Interviewer: What is the target, and where is its site?

Designer: It is an IraD/Gp25-like domain-containing protein from the Terrabacteria group, possibly a single domain. The site is mostly strands and loops, and the binder is an antibody Fv. All structures and binding changes here are computed, with nothing measured in a lab.

Interviewer: The target sequence is: MLQVFLSINNNEEIIQLPVPPEEYEVPSPWKNEQIDGLTQTLNLIGTRGLQSIEITSFFPAEGHDYPFLQSREMWGMEYVDAIERWRERRYPIRVVIVDESNKRKNVNLAVTIDNFVHGIKKDGDIHYTLQMSEFPFVSTKKRS

The starting design is: VH: QVQLQESGPGLVKPSQTLSLTCSFSGFSLDKPAMGVGWIRQPSGKGLEWLAYINYKDFKAYNPSLKSRLTISKDTSKNQVSLKITSVTAADTAVYFCARLYQFKFDYWGQGTLVTVSS VL: DIQMTQSTSSLSASVGDRVTITCRASQRILYLFAWYQQKPGKAVKLLIYYISNLHSGVPSRFSGSGSGTDYTLTISSLQQEDFATYFCQQHRNDIATFGQGTKLEIK

Modelled complex:
Amino acid sequence: MLQVFLSINNNEEIIQLPVPPEEYEVPSPWKNEQIDGLTQTLNLIGTRGLQSIEITSFFPAEGHDYPFLQSREMWGMEYVDAIERWRERRYPIRVVIVDESNKRKNVNLAVTIDNFVHGIKKDGDIHYTLQMSEFPFVSTKKRS
Amino acid sequence: QVQLQESGPGLVKPSQTLSLTCSFSGFSLDKPAMGVGWIRQPSGKGLEWLAYINYKDFKAYNPSLKSRLTISKDTSKNQVSLKITSVTAADTAVYFCARLYQFKFDYWGQGTLVTVSS
Amino acid sequence: DIQMTQSTSSLSASVGDRVTITCRASQRILYLFAWYQQKPGKAVKLLIYYISNLHSGVPSRFSGSGSGTDYTLTISSLQQEDFATYFCQQHRNDIATFGQGTKLEIK
């Protein structure tokens, strides 16, 4: 069973997703470059690209108290409103994904929300897709 | 200035129902994720969570005590109540109410002692 | 469901000491983990939430860490006012569970 937490501002606010995704992937590209040499194409090893995470799940409507919910702190559009309020800060958030089975290493990344698609289904539940990209903090170290 | 205060009977006879009230100020149960919980502590022992209730009337109970517990709220009065039926001497404890917000009990009342005795 | 065990029920230390209090969960707990302080006759105070975040007004000598099943509370330089009982707590699936407490006594 996965658990997913989103947070802002060093955990001043946290959301536990009430229904975690069944699975997730973390694409991790590498910025290599192919160039033509005199006798063959060469592959130049570049730098690490940005990781990304996509989550597809739903927020239950009020009154839809499913037994598998991991959080009952909010319902339906209250989750959407909170996430959109976070996006209006124009600052990265943190995503933590933990596997209860301990089969995979935990995810703990600063990310941007690149896209947040949501819609109300006939049953009133809000289905969504949350697309996130790694946000590496650039360190500019000074000697004093 | 979040404050919570417990009130209760002080002394309750075995087999009776214990009723407790938490009165609070500095927050309201009409905001998302806002909740109030009850925790007790028998003399010289640890803390035992009993129940909580949130702004949408969702209720959770300690599974070992669930059949004896009832939690309720009155949002307009800023009050949360707990009832424990069929009390025994094992229910003698200090009873605390605390605000539950974002998965933590961040502010607690001073506690009220309830003694179950003949 | 999840049991929280504080293996040390009582611990003695002197002012200025570095003190570590431990808590072990019977299952992996994740993010929703807190430490509380109780002094005799006083309201319980939240010290640390989400494993390592200091609650408002808590002195910086307190810190929390841990992952999986093993968690610690550290006081970097013990003060006179820090003698108290310390409880760990987890929150998962709408159930809260406290450890049995560790009483910190100052020599």

Numbering is sequential along each chain, and residues not marked heavy or light are the target's. Is arginine in place of light Leu30 predicted to improve on the start?

Designer: No, it is a large predicted setback. Leucine rests against Gln3 and Val98, whereas the variant has no reliable pose. A long, charged side chain may fit poorly against these strands.

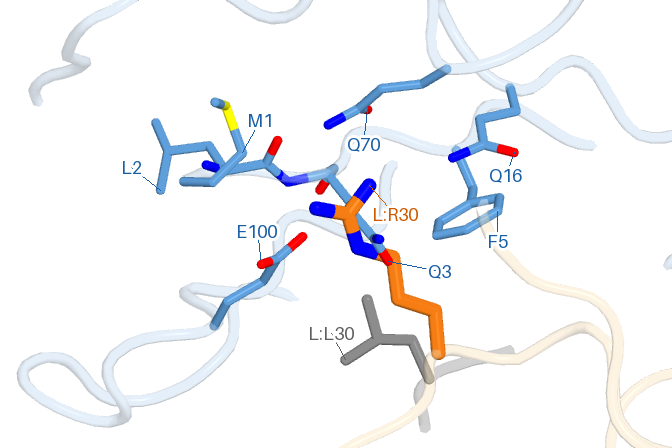
Arginine (orange) in place of light Leu30 (gray), overlaid on the earlier pose near target Gln3, Phe5 and Glu100 (blue). Each close-up shows one of several predicted models, with close polar atoms joined by dashes; some don't hold up in repeat predictions, and the text doesn't count them.

Interviewer: Is binding better with serine in place of light Leu30, or not?

Designer: Better, as modelled, and this becomes the running best. Serine trades Gln3 and Val98 for Phe5. Heavy Gln102 gains a hydrogen bond to Ile14's backbone, while heavy Phe103's backbone loses one to Glu73. A smaller residue may let the binder settle differently.

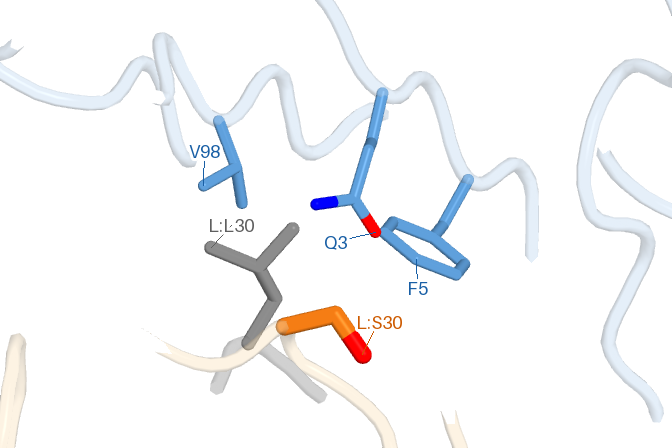
Serine in place of light Leu30, with target Gln3, Phe5 and Val98.

Interviewer: Is this binder improved by proline in place of light Tyr31?

Designer: It appears so in the prediction, and proline is carried forward. Tyrosine touches Phe5, Ile14 and Val96 and hydrogen-bonds to Asn11; proline touches Phe5 and Val98. Its compact, nonpolar ring may steady this first light loop.

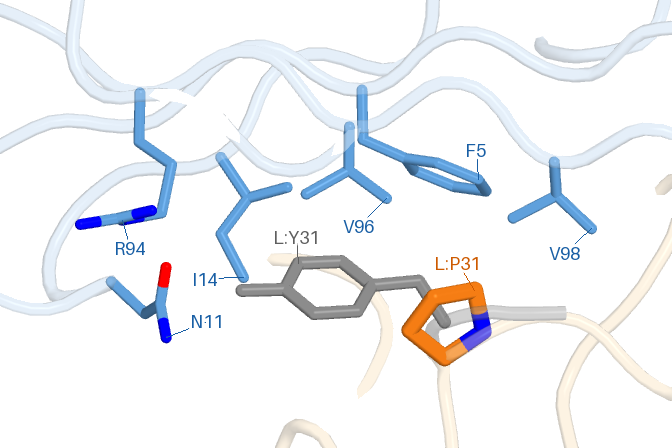
Proline in place of light Tyr31, with target Phe5, Asn11 and Val98.

Interviewer: Is glutamine in place of light Asn93 likely to harm binding?

Designer: No, it is predicted to be neutral, so asparagine stays. Asparagine grazes Leu69 and Gln70, and the longer glutamine leans on Gln70 without evident benefit.

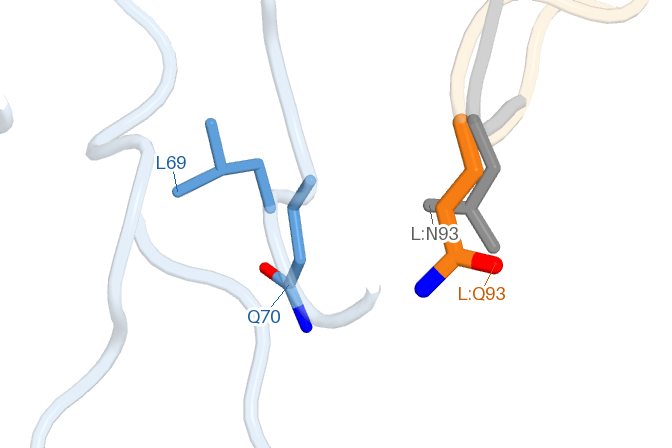
Glutamine in place of light Asn93, with target Leu69 and Gln70.

Interviewer: Compare valine in place of heavy Asn54 with the running best: which is expected to bind more tightly?

Designer: The running best, by far. Asparagine hydrogen-bonds to Arg72's backbone. Valine touches Glu73 but its side chain cannot form that bond, which plausibly explains the drop. Light Asn53 also loses a hydrogen bond to Asn10.

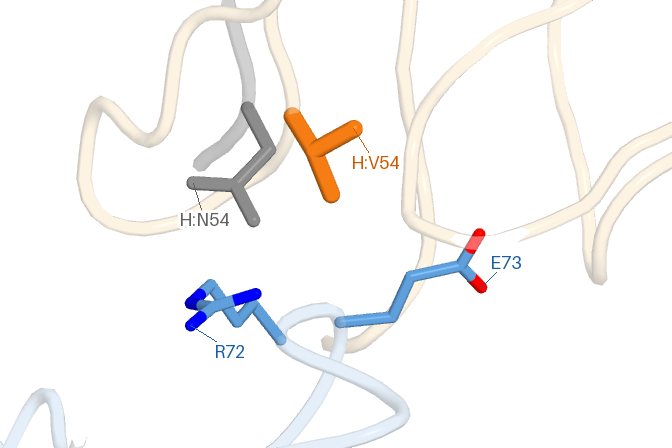
Valine in place of heavy Asn54, with target Arg72 and Glu73.

Interviewer: I only have budget for variants predicted to improve binding. Does isoleucine in place of heavy Lys56 qualify?

Designer: It doesn't; predicted binding falls sharply. Lysine lies against Trp75 and forms a salt bridge with Glu62. The variant cannot be placed with confidence, perhaps because isoleucine has no charge to pair with the glutamate.

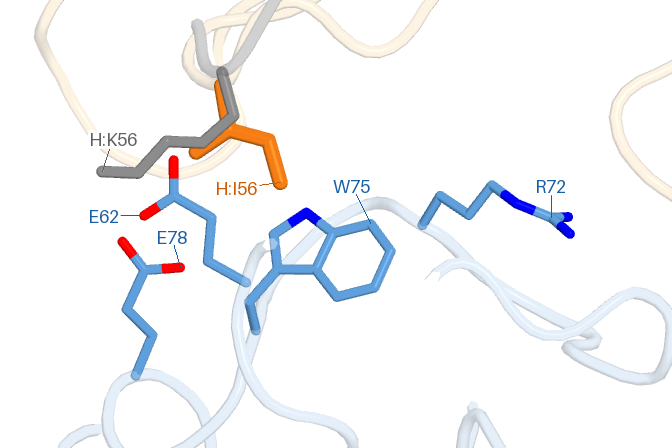
Isoleucine in place of heavy Lys56, overlaid on the earlier pose near target Glu62 and Trp75.

Interviewer: Is asparagine in place of light Arg28 predicted to improve on the running best?

Designer: No, it comes out far worse. Both residues hydrogen-bond to Asn102, but only arginine also lies against it. Light Tyr49 loses contact with Asn11, while light Arg92 gains Gln3. These small shifts hardly explain so large a drop.

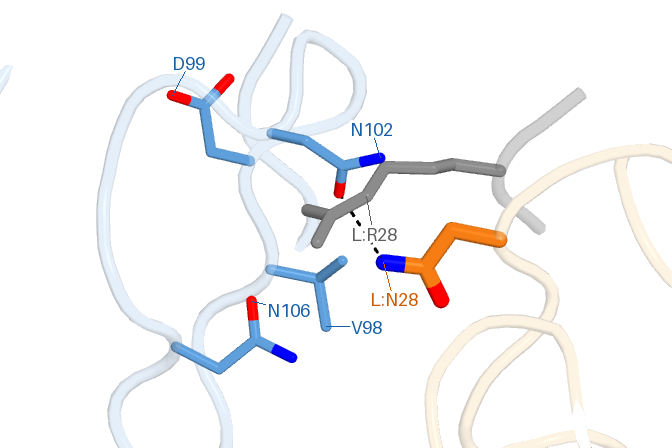
Asparagine in place of light Arg28, with target Asp99 and Asn102.

Interviewer: Is binding better with valine in place of heavy Ala33 and phenylalanine in place of light Leu32?

Designer: No, it is computed to be much worse. Alanine touches Glu73, with a hydrogen bond between their backbones, and leucine meets Phe5. The variant has no dependable pose. Both substitutions add bulk, but this step cannot separate their effects.

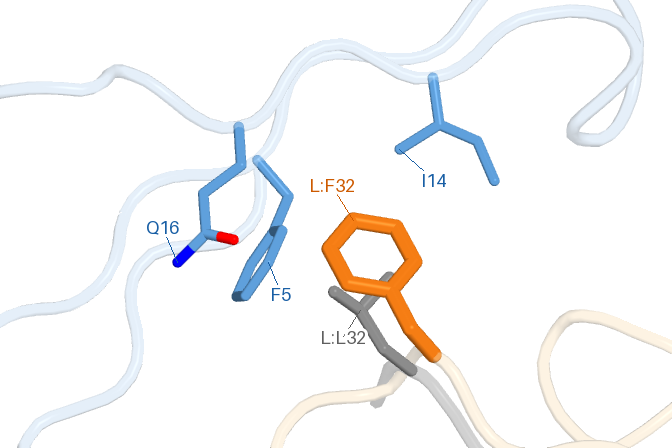
Phenylalanine in place of light Leu32, with target Phe5, Ile14 and Gln16.

Interviewer: Is the binder improved by tryptophan in place of heavy Tyr55?

Designer: It appears not; predicted binding is about level, so tyrosine stays. Both rings rest on Glu78, but the hydrogen bond moves from Glu78 to Glu73's backbone. Heavy Lys56 gains a salt bridge with Glu78, while heavy Pro32 loses Glu78 and heavy Ala33 loses its backbone bond to Glu73. The changes may cancel.

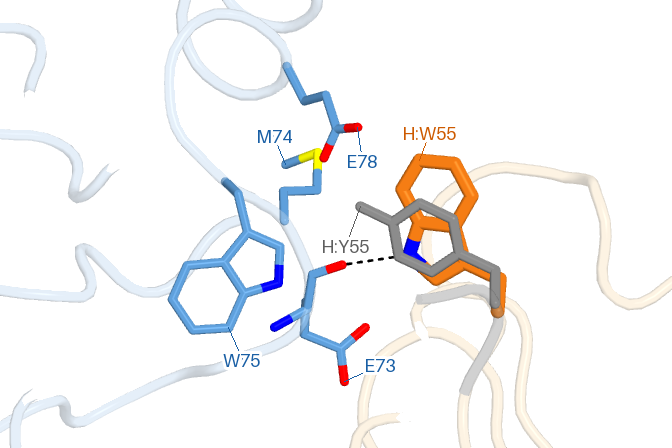
Tryptophan in place of heavy Tyr55, with target Glu73 and Glu78.

Interviewer: Are asparagine in place of heavy Lys56 and glutamate in place of heavy Phe103 likely to be harmful together?

Designer: Yes, very harmful by prediction. They remove the lysine that pairs with Glu62 and the ring that covers Ile14, Gln16 and Glu73, and no trustworthy pose emerges. A more negative binder may suit these glutamates badly, though neither substitution can be singled out here.

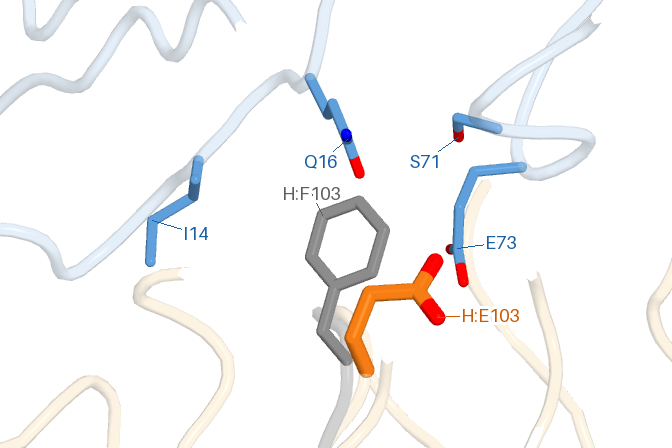
Glutamate in place of heavy Phe103, overlaid on the earlier pose near target Ile14, Gln16 and Glu73.

Interviewer: With alanine in place of heavy Pro32 and phenylalanine in place of light Leu32, does the variant or the running best have tighter predicted binding?

Designer: The running best, by a wide margin. Proline contacts Met74 and Glu78, whereas alanine only brushes Glu78. Phenylalanine reaches beyond Phe5 to Ile14 and Gln16. Heavy Gln102 and heavy Phe103 lose their holds on Ile14, and heavy Ala33 its bond to Glu73, although light Asn53 gains one to Asn11's backbone. Either substitution could be responsible.

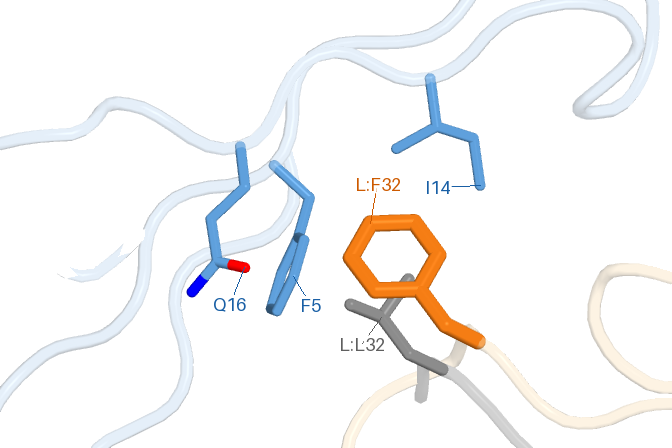
Phenylalanine in place of light Leu32, with target Phe5, Ile14 and Gln16.

Interviewer: Does phenylalanine in place of light Leu32, on its own, qualify for my budget?

Designer: It doesn't; modelled binding drops steeply. The ring again adds Ile14 and Gln16 to leucine's Phe5 contact, but heavy Phe103 loses Ile14, light Arg28 its bond to Asn102, and light Tyr49 its contact with Asn11. The larger ring probably displaces its neighbours, and could account for both paired setbacks that include it.

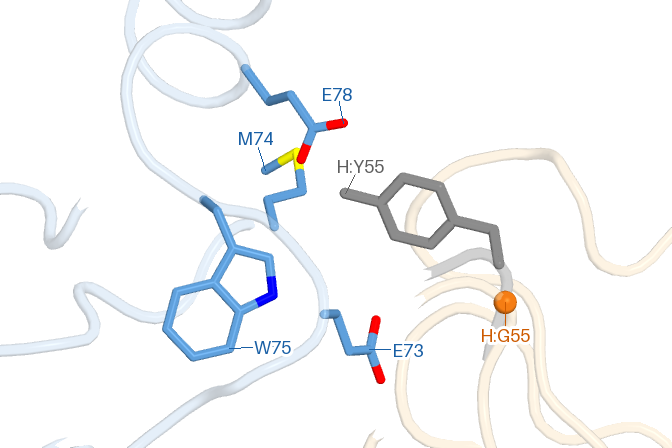
Glycine in place of heavy Tyr55, with target Glu73 and Glu78.

Interviewer: Is glycine in place of heavy Tyr55 predicted to be an improvement?

Designer: No, it is a large step backward. Tyrosine lies against Glu78 and hydrogen-bonds to it, while glycine makes no lasting contact. Since tryptophan is tolerated, a large ring seems to matter here.

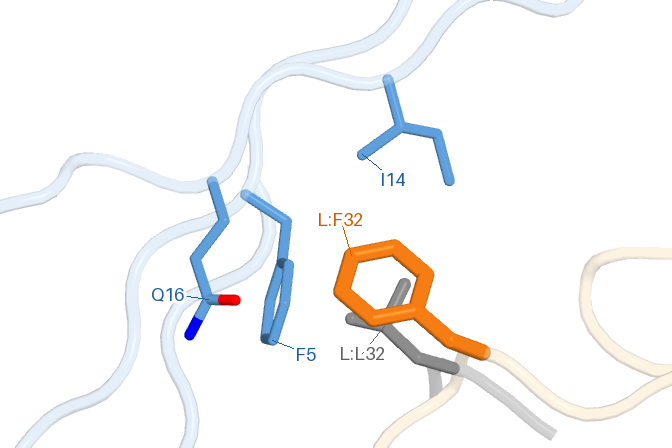
Phenylalanine in place of light Leu32, with target Phe5, Ile14 and Gln16.

Interviewer: Is binding better with histidine in place of heavy Tyr101 and threonine in place of light Asn53?

Designer: Better, yes, as predicted, and both join the running best. Neither residue at heavy 101 contacts the target steadily. Threonine gives up asparagine's hydrogen bonds to Asn10 but still touches and bonds to Asn11, and light Tyr49 gains a bond to Asn11's backbone. That may help, but the credit cannot be divided.

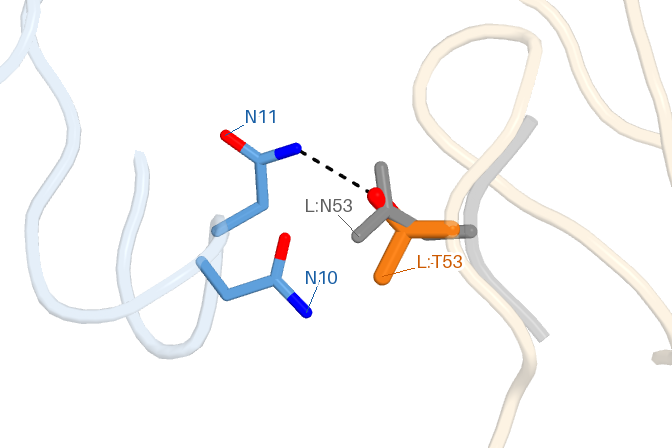
Threonine in place of light Asn53, with target Asn10 and Asn11.

Interviewer: Is the binder improved by glycine in place of light Arg28?

Designer: It appears not; predicted binding hardly changes, and arginine stays. Glycine loses the contact and hydrogen bond with Asn102, so these seem dispensable here, leaving asparagine's earlier drop unexplained.

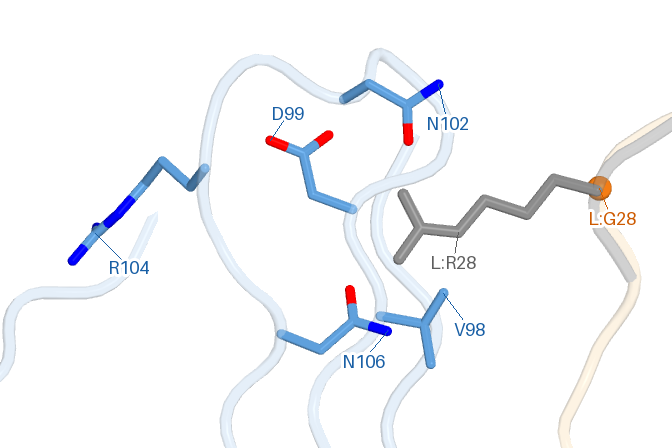
Glycine in place of light Arg28, with target Asp99 and Asn102.

Interviewer: Is tyrosine in place of heavy Phe103 likely to harm binding?

Designer: No, it is expected to be neutral, so phenylalanine stays. Tyrosine keeps the contacts with Ile14, Gln16 and Glu73 and adds hydrogen bonds to Ser71, Glu73 and Gln16's backbone. These may only repay the cost of taking polar groups out of water.

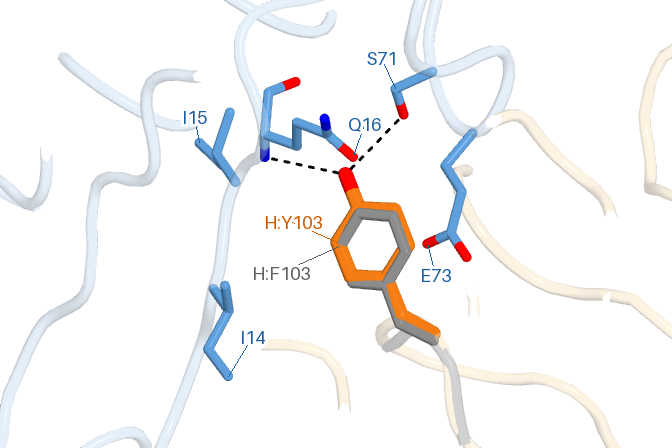
Tyrosine in place of heavy Phe103, with target Ile14, Gln16, Ser71 and Glu73.

Interviewer: Which design is best overall?

Designer: The one carrying light Ser30, light Pro31, light Thr53 and heavy His101. Its modelled interface is confident, and its predicted binding is far better than the start's. Its sequence is: VH: QVQLQESGPGLVKPSQTLSLTCSFSGFSLDKPAMGVGWIRQPSGKGLEWLAYINYKDFKAYNPSLKSRLTISKDTSKNQVSLKITSVTAADTAVYFCARLHQFKFDYWGQGTLVTVSS VL: DIQMTQSTSSLSASVGDRVTITCRASQRISPLFAWYQQKPGKAVKLLIYYISTLHSGVPSRFSGSGSGTDYTLTISSLQQEDFATYFCQQHRNDIATFGQGTKLEIK

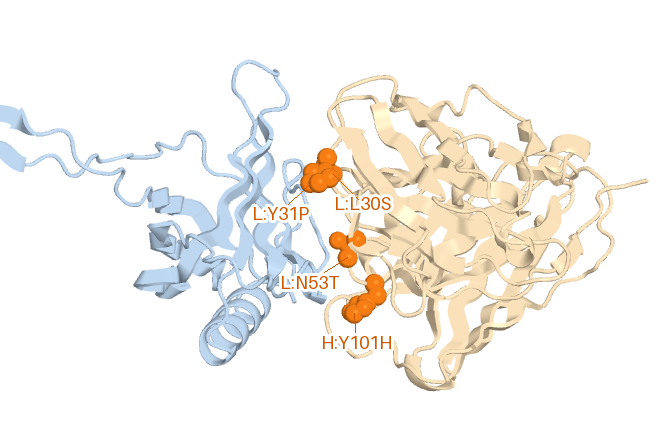
The final complex, with the target pale blue, the binder pale orange and the changed side chains as orange spheres.

Interviewer: What does this target want from a binder?

Designer: Around Phe5, the predictions favor compact residues at light 30 and 31 and leucine at light 32. Asn11 is held by light Tyr49, light Tyr50 and light Thr53, and an aromatic ring at heavy 103 covers Ile14 and Gln16. In the second heavy loop, they favor a hydrogen-bonding side chain at 54 for Arg72's backbone, a large ring at 55 for Glu78, and a positive charge at 56 for Glu62. They disfavor arginine at light 30, phenylalanine at light 32, asparagine at light 28, glycine at heavy 55, and branched nonpolar residues at heavy 54 or 56.